Design review of a minibinder against a Vibrio LysR family transcriptional regulator

The starting design was a helical minibinder of 85 residues, which laid its second and third helices against a mostly helical surface of a LysR family transcriptional regulator from Vibrio. The target sequence may represent a single domain of that protein.

Target sequence: MNVLTSIKSFIVTVEEGSFTGAAKKIGVSKSLVSRHVRELEAYLNTRLLNRSTKSLSLTEVGRRYFNEAHGLVDGIEDLNDSLRFDSSEMICSSQTGHL

Starting binder sequence: SAIRRLVPSYRRFLAEGAAEAIERFRETGDEEILNRFLKALVRALVRVLQASEKAELSEEDRAAIREFRRDYRRYAKEILRLLEN

Folding the sequences together gives this model.
């Protein structure tokens, strides 16, 4: 797992309010964004998002971690060059997963 | 409390780990060194956040958490900057 890629996927998902919105903003598939977030959750042994068919919400740890990670990204963004949200930082994962 | 013991330990480990990771990255250019350290940094942060949910926090615990969060931000910012090159 590239942890930075998974962190970015989590941040954008929360900001956009959906995996679909995050996928559009990042320029990858919805399934890839969801997988990055699941990989991060598995590594941390905790959930960051509550998954519902109708809505996306943060767990309590997810909210606290988002605040830490998002504040950090905002601070880096002032450098305004390559904060590494572009697609070249996505480790190539060619694919839609399978079950 | 557990927070007051846990946090100083993490701060020492991360400070030593950051110096080692950055030095090795500068010598080799291997971004996987930075990725592994960033993984450790994120896990340490999440463990501190989880521990803070489970216990009533004294003012000393809150201060320790603030110090840890400051270190986290400093190390994570440096890692991201290096990955930018």
């Amino acid at each position: 797992m590239n942890v930075l890629t998974s962190i970015k996927s989590f941040i954008v998902t929360v900001e956009e309010g959906s995996f679909t919105g995050a996928a559009k903003k990042i320029g990858v598939s919805k399934s890839l964004v969801s997988r990055h977030v699941r990989e991060l959750e598995a590594y941390l042994n905790t959930r960051l998002l509550n998954r519902s068919t109708k809505s996306l919400s943060l767990t309590e740890v997810g909210r606290r971690y988002f605040n830490e990670a998002h504040g950090l990204v905002d601070g880096i963004e002032d450098l305004n060059d390559s904060l590494r949200f572009d697609s070249s930082e996505m480790i190539c994962s060619s694919q839609t997963g399978h079950l | 409390s557990a927070i007051r013991r846990l946090v100083p330990s993490y701060r020492r480990f991360l400070a030593e780990g950051a110096a080692e990771a950055i030095e090795r990255f500068r010598e080799t250019g291997d971004e996987e060194i930075l990725n592994r350290f960033l993984k450790a940094l994120v896990r340490a942060l999440v463990r501190v956040l989880q521990a803070s949910e489970k216990a009533e926090l004294s003012e000393e615990d809150r201060a320790a958490i603030r110090e840890f969060r400051r270190d986290y931000r400093r190390y994570a910012k440096e890692i991201l900057r290096l990955l930018e090159n």

All structures and outcomes here reflect a computational prediction of the interface, and none was measured at the bench.

Binder helix 2 supplied most of the interface. At one end, its N35, L38 and K39 met the target's N-terminal residues M1, V3 and L4. In the middle, binder V42, R43, L45 and V46 covered a patch built around target Y43, L44 and Y65. At the far end, binder L49, S52 and E53 reached target E60, V61 and R64. From helix 3, binder R69 and R73 formed salt bridges with target E68, while binder A76, K77 and L80 rested on target L72.

Each trial was made from, and compared with, the best design up to that point, called the parent sequence. Mutations always refer to the binder.

Trial 1. K39F and L80Q together were predicted to be severely damaging. In the parent sequence, binder K39 lay against target M1, V3 and Y43, and binder L80 against target L4 and L72. The variant could not be placed reliably, so its contacts were unknown. A rigid ring at 39 or a polar amide on the hydrophobic patch at 80 could each have been responsible.

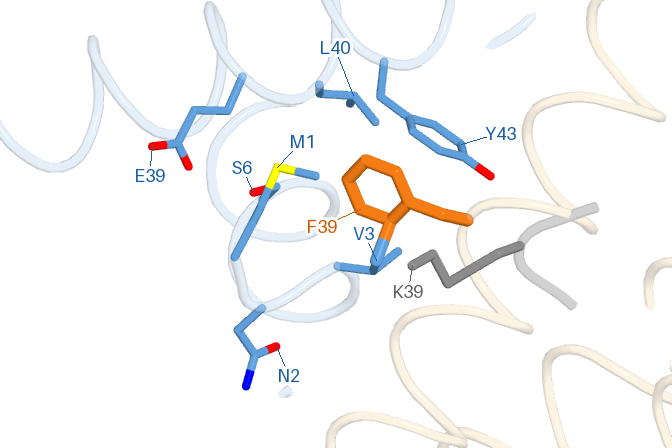
K39F is shown with the old side chain in gray, the new one in orange, and target M1, N2, V3, S6, E39, L40 and Y43 in blue. Throughout, dashed lines are the polar contacts of just the one model drawn; a bond that most other predictions lack is treated as absent in the text.

Trial 2. R69Y scored far below the parent sequence. Binder R69 had paired with the carboxylate of target E68, and with tyrosine there no dependable binding arrangement emerged. A neutral ring cannot replace a salt bridge, which suggests that this charge pair helped hold helix 3 in place.

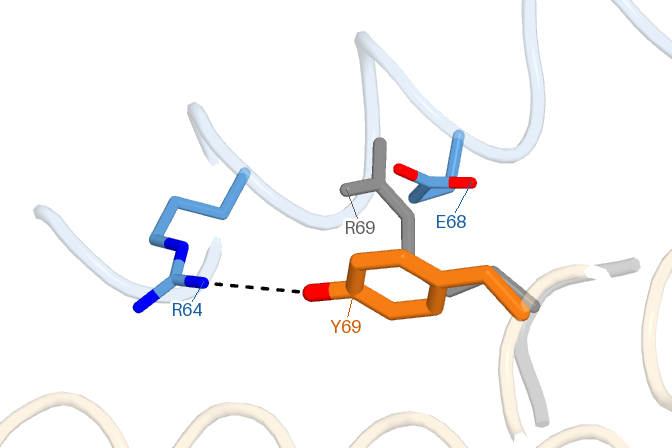
R69Y is shown with target R64 and E68.

Trial 3. The variant carrying Q50E and E84K was predicted to bind much worse. Binder Q50 had only grazed target T46 and V61, whereas the glutamate hydrogen bonded to the former and packed against the latter, in a shifted pose. Binder position 84 had no persistent contact before or after. These apparent local gains did not explain the loss.

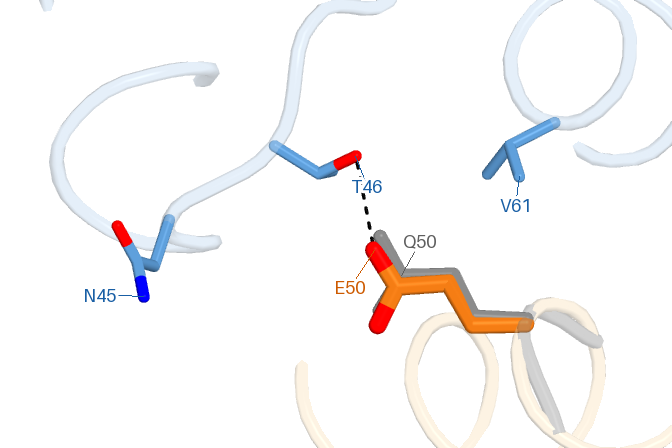
Q50E is shown with target N45, T46 and V61, with the old binder superimposed on the new pose.

Trial 4. R73W was predicted to destabilize the complex greatly. Like R69, binder R73 had formed a salt bridge with target E68, and its replacement left the binder's placement uncertain. Lost charge and added bulk may both have mattered. Taken with trial 2, the result suggested that neither arginine could cover for an aromatic replacement of the other.

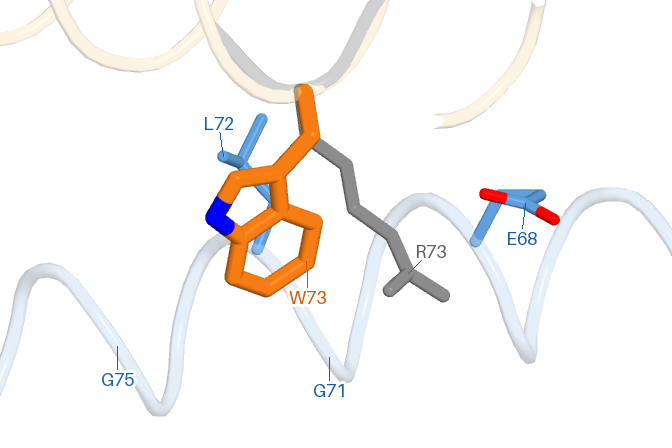
R73W is shown with target E68, G71, L72 and G75, with the variant superimposed on the earlier design's pose.

Trial 5. K39F combined with E53D scored far below the parent sequence. Binder F39 still touched target V3 and Y43, but the packing on target M1 and the backbone hydrogen bond to target Y43 were gone. Binder D53 gained a salt bridge with target R64, yet lost the hydrogen bond to the backbone of target V61 and remained near the negative charge of target E60. Either mutation could have caused the decline.

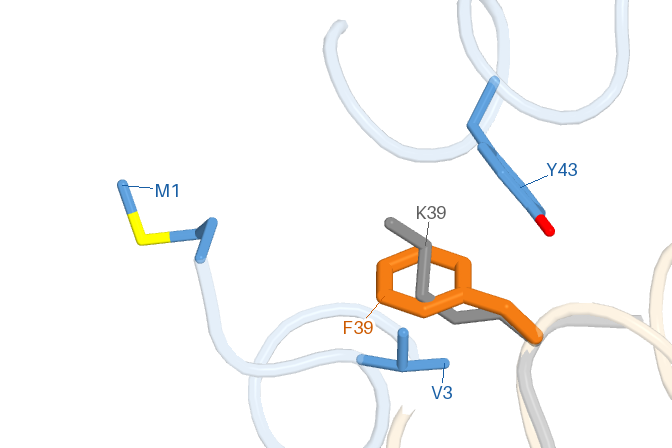
K39F is shown with target M1, V3 and Y43, with the old binder overlaid on the new pose.

Trial 6. N35H and L83H were predicted to be highly damaging as a pair. Binder N35 had hydrogen bonded to the backbone of target M1 and V3, while histidine only brushed target N2, V3 and L4. Binder position 83 traded a faint contact with target L4 for packing on target L79, and the binder moved. An asparagine amide is well suited to exposed backbone at a chain end, so its loss was a plausible cause, though not an isolated one.

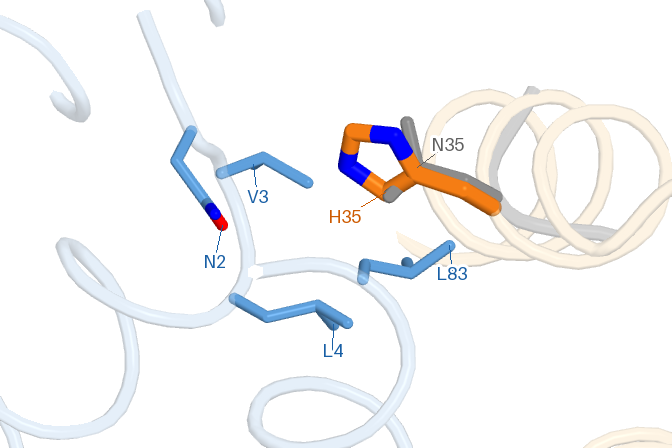
N35H is shown with target N2, V3, L4 and L83, with the old binder overlaid on the new pose.

Trial 7. With L38I and E84M, the design was predicted to bind worse. Binder I38 met target V3 and L4 just as leucine had, and position 84, previously without a steady partner, now lightly touched target I76 and N80. The contacts gave no clear reason. Isoleucine branches close to the backbone and may have suited the helix or the surface less well.

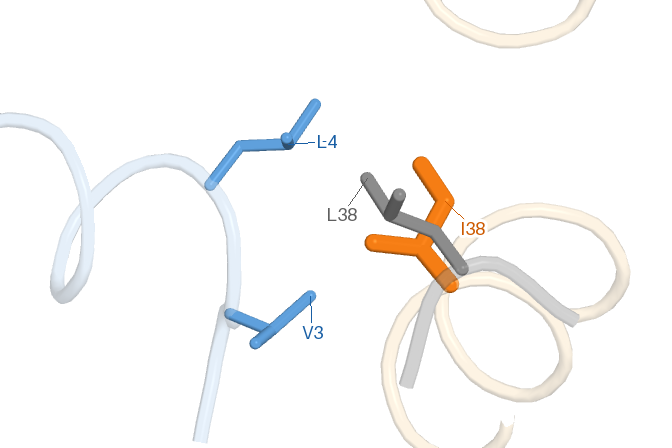
L38I is shown with target V3 and L4.

Trial 8. E53L together with R66E was predicted to stabilize the complex, and both mutations entered the parent sequence. Binder E53 had hydrogen bonded to the backbone of target V61, but at the price of sitting beside another acid, target E60. Leucine removed that repulsion and packed against target E60, V61 and R64, whose side chains all offer some hydrocarbon surface. Binder position 66 made no lasting target contact in either form. E53L was therefore the likelier contributor, although it was never tested alone.

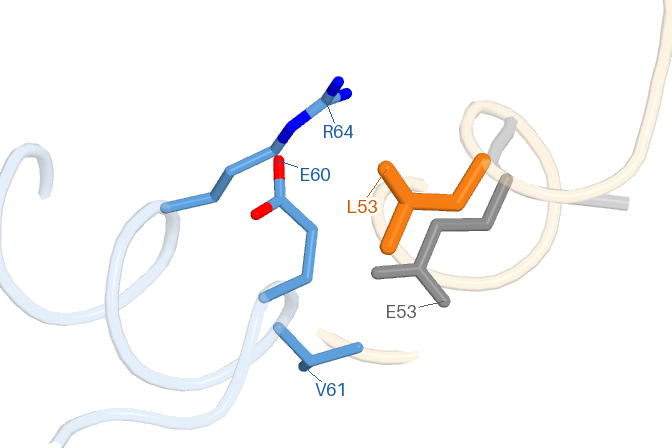
E53L is shown with target E60, V61 and R64, with the old binder superimposed on the new pose.

Trial 9. K39H scored far below the new parent sequence. Binder H39 retained the packing on target V3 and Y43 and the backbone hydrogen bond, but no longer reached target M1. Binder V46 also lost target Y65, and new helix 3 contacts with target L72 and I76 did not compensate. The long, flexible lysine probably spanned this site better than a short ring could.

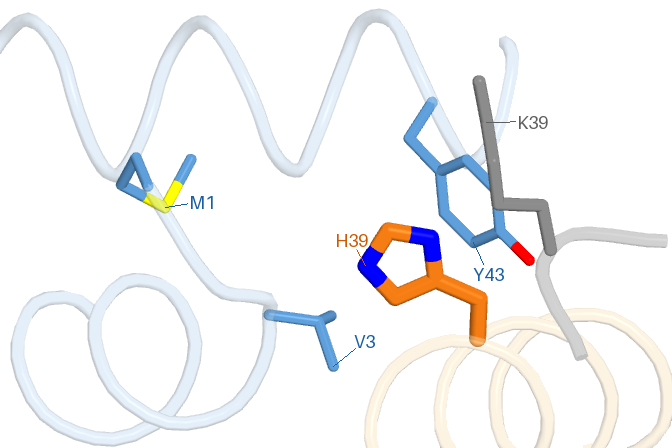
K39H is shown with target M1, V3 and Y43.

Trial 10. L80M and E84D were predicted to be tolerated, with no real change, and were not carried forward. Binder M80 stayed on target L4 but lost target L72, and binder Q50 came off target V61. In this parent sequence binder E84 formed a salt bridge with target K8, which aspartate preserved. Both mutations kept the chemical character of their positions, which may explain the neutral result.

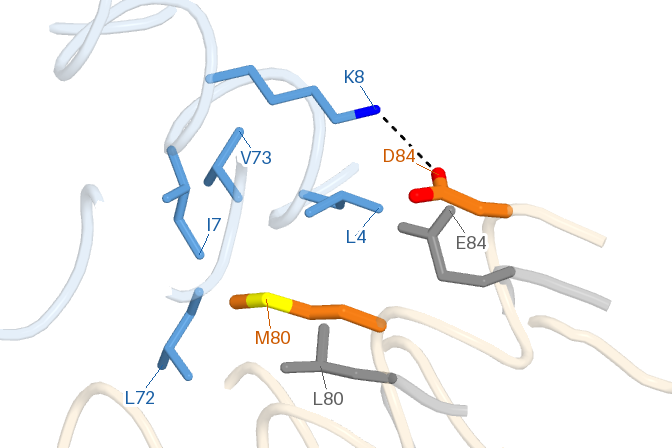
L80M and E84D are shown with target L4, I7, K8, L72 and V73.

Trial 11. L45H with L49Q was predicted to destabilize the complex severely. Binder H45 still lay on target Y65 and E68, while Q49 gained a hydrogen bond to target R64 and gave up target Y65. Binder V46 lost that tyrosine too, and binder Q50 lost its hydrogen bond to target T46. The likely lesson was that the target's Y65 ring favored a nonpolar cover, although the mutations could not be judged separately.

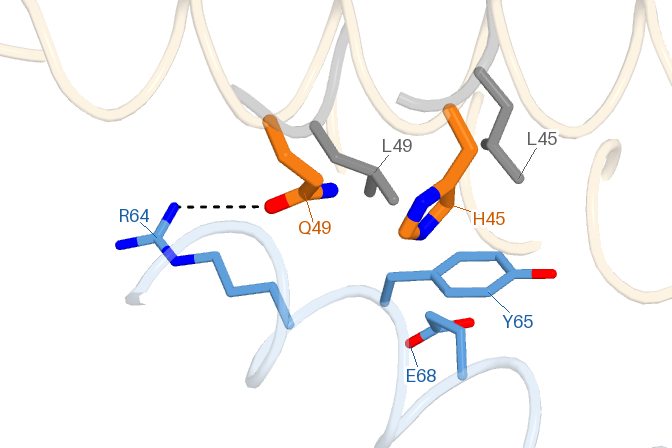
L45H and L49Q are shown with target R64, Y65 and E68.

Trial 12. The K39L and E84N variant was predicted to bind worse. Binder L39 packed on target M1, V3 and Y43, as lysine had, but without the backbone hydrogen bond. Binder N84 lost the salt bridge to target K8 and only skimmed target I76. Elsewhere, binder K77 and L80 gained target I76, while binder L38 lost target L4. Either missing polar interaction might have accounted for the drop.

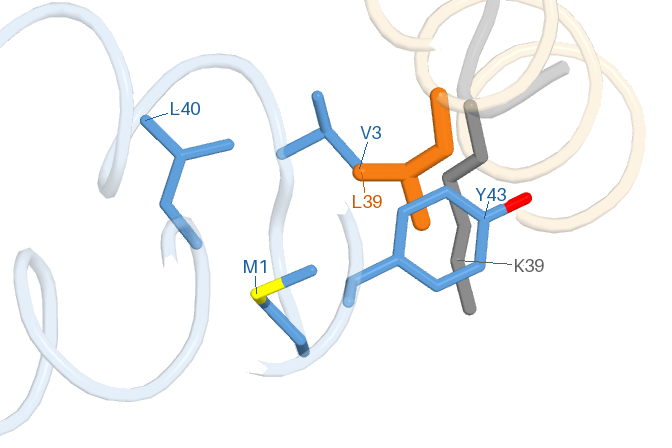
K39L is shown with target M1, V3, L40 and Y43.

Trial 13. N35W was predicted to be very damaging. The small amide of binder N35 had bonded to the backbone of target M1 and V3, and the tryptophan variant gave no trustworthy pose. This single mutation supported the inference from trial 6 that a ring was a poor substitute for asparagine beside the target's N-terminus.

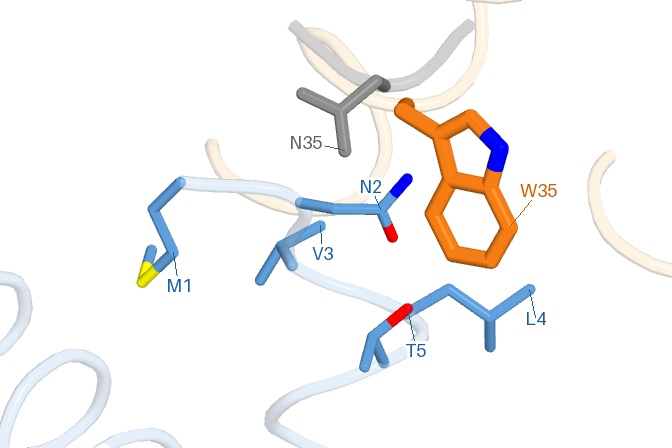
N35W is shown with target M1, N2, V3, L4 and T5, with the variant overlaid on the earlier design's pose.

Trial 14. V42T was predicted to be advantageous and joined E53L and R66E in the parent sequence. Binder T42 packed on target L44 and Y65, as valine had, but the pose shifted and binder L80 gained contact with target I76. Threonine keeps roughly the shape of valine while exchanging a methyl group for a hydroxyl. No hydrogen bond from that hydroxyl to the target appeared, so the local contacts did not explain the gain, which may have come from the altered seating.

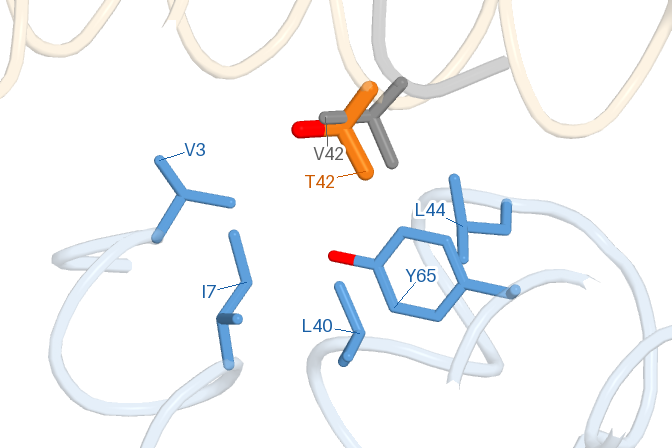
V42T is shown with target V3, I7, L40, L44 and Y65.

Trial 15. E31R and L38H together scored far below the parent sequence. Binder position 31 had no stable target partner with either charge. Binder L38 had packed on target V3 and L4, whereas histidine kept only a marginal contact with the valine. The binder shifted, its N35 lost the backbone hydrogen bonds to target M1 and V3, and its V46 left target Y65. A polar ring on this hydrophobic spot probably unsettled the whole N-terminal contact, though an effect of E31R could not be excluded.

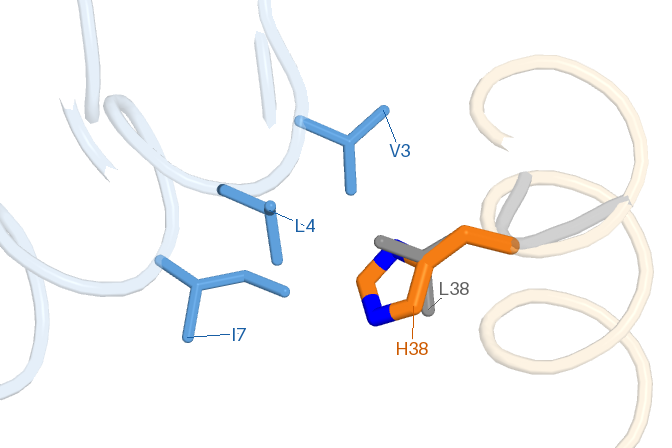
L38H is shown with target V3, L4 and I7, with the old binder superimposed on the new pose.

Trial 16. R70E scored about level with the parent sequence and was not kept. Neither residue at binder position 70 engaged the target steadily, although binder L38 picked up target I7 in the variant. Charge reversal right beside the sensitive binder R69 was presumably tolerated because this position lay outside the interface.

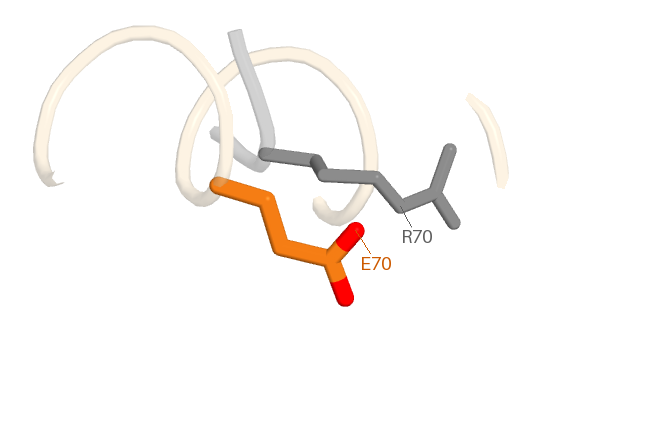
R70E is shown, with no target residue near enough to be drawn.

Trial 17. L49M and L80V were predicted to be tolerated, without a clear gain or loss, so the parent sequence stood. Binder M49 kept target R64 and Y65 and also reached target E68, while the shorter binder V80 kept target L4 but lost target L72 and I76. As the pose shifted, binder L38 and A76 gained packing, and binder V46, Q50 and L53 lost some. These changes may have offset one another.

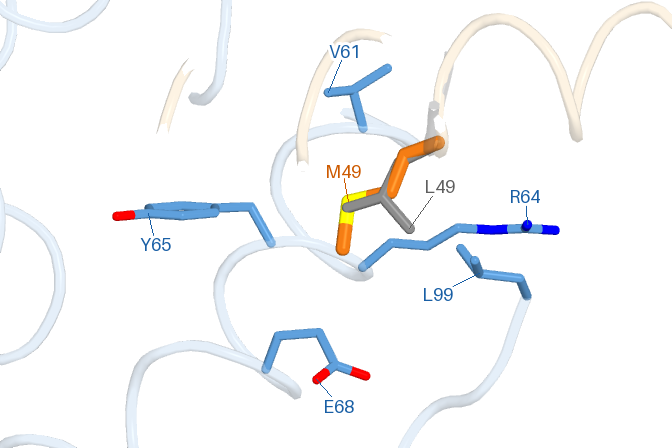
L49M is shown with target V61, R64, Y65, E68 and L99.

The best design overall came from trial 14 and carried V42T, E53L and R66E. It was predicted to bind far better than the starting design, and its interface was modelled with confidence.

Final binder sequence: SAIRRLVPSYRRFLAEGAAEAIERFRETGDEEILNRFLKALTRALVRVLQASLKAELSEEDRAAIEEFRRDYRRYAKEILRLLEN

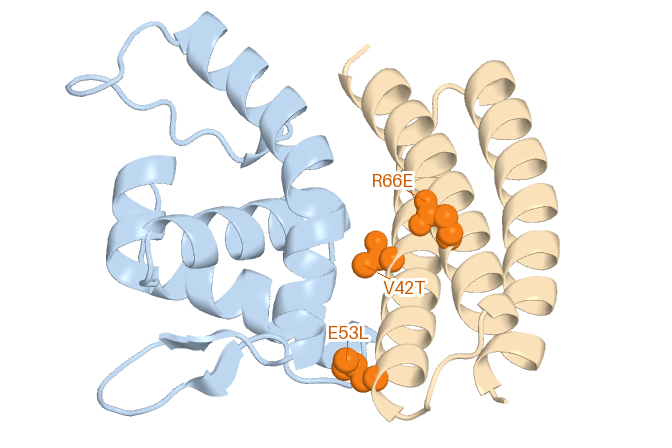
The whole final complex is shown with the target in pale blue, the binder in pale orange, and the side chains that differ from the start as orange spheres.

The predictions favored a largely hydrophobic stripe along binder helix 2, flanked by specific polar anchors. At the target's N-terminus, they favored asparagine at binder position 35 for backbone hydrogen bonds, leucine at 38 for target V3 and L4, and lysine at 39 to span target M1, V3 and Y43. Over target L44 and Y65, they preferred threonine to valine at binder position 42, alongside nonpolar side chains at 45, 46 and 49. Beside target E60, the favored design had leucine in place of an acid at binder position 53. On helix 3, the predictions favored arginines at both 69 and 73 for target E68, and a hydrophobic residue at 80 for target L4, with some freedom in its size.

The changes to avoid were rings at binder positions 35, 39, 69 and 73 and, on the weaker evidence of paired mutations, polar residues at 38, 45, 49 and 80 or a negative charge at 53. A new hydrogen bond or salt bridge was not in itself a sign of better predicted binding, since several variants gained one and still scored far below their parent sequence.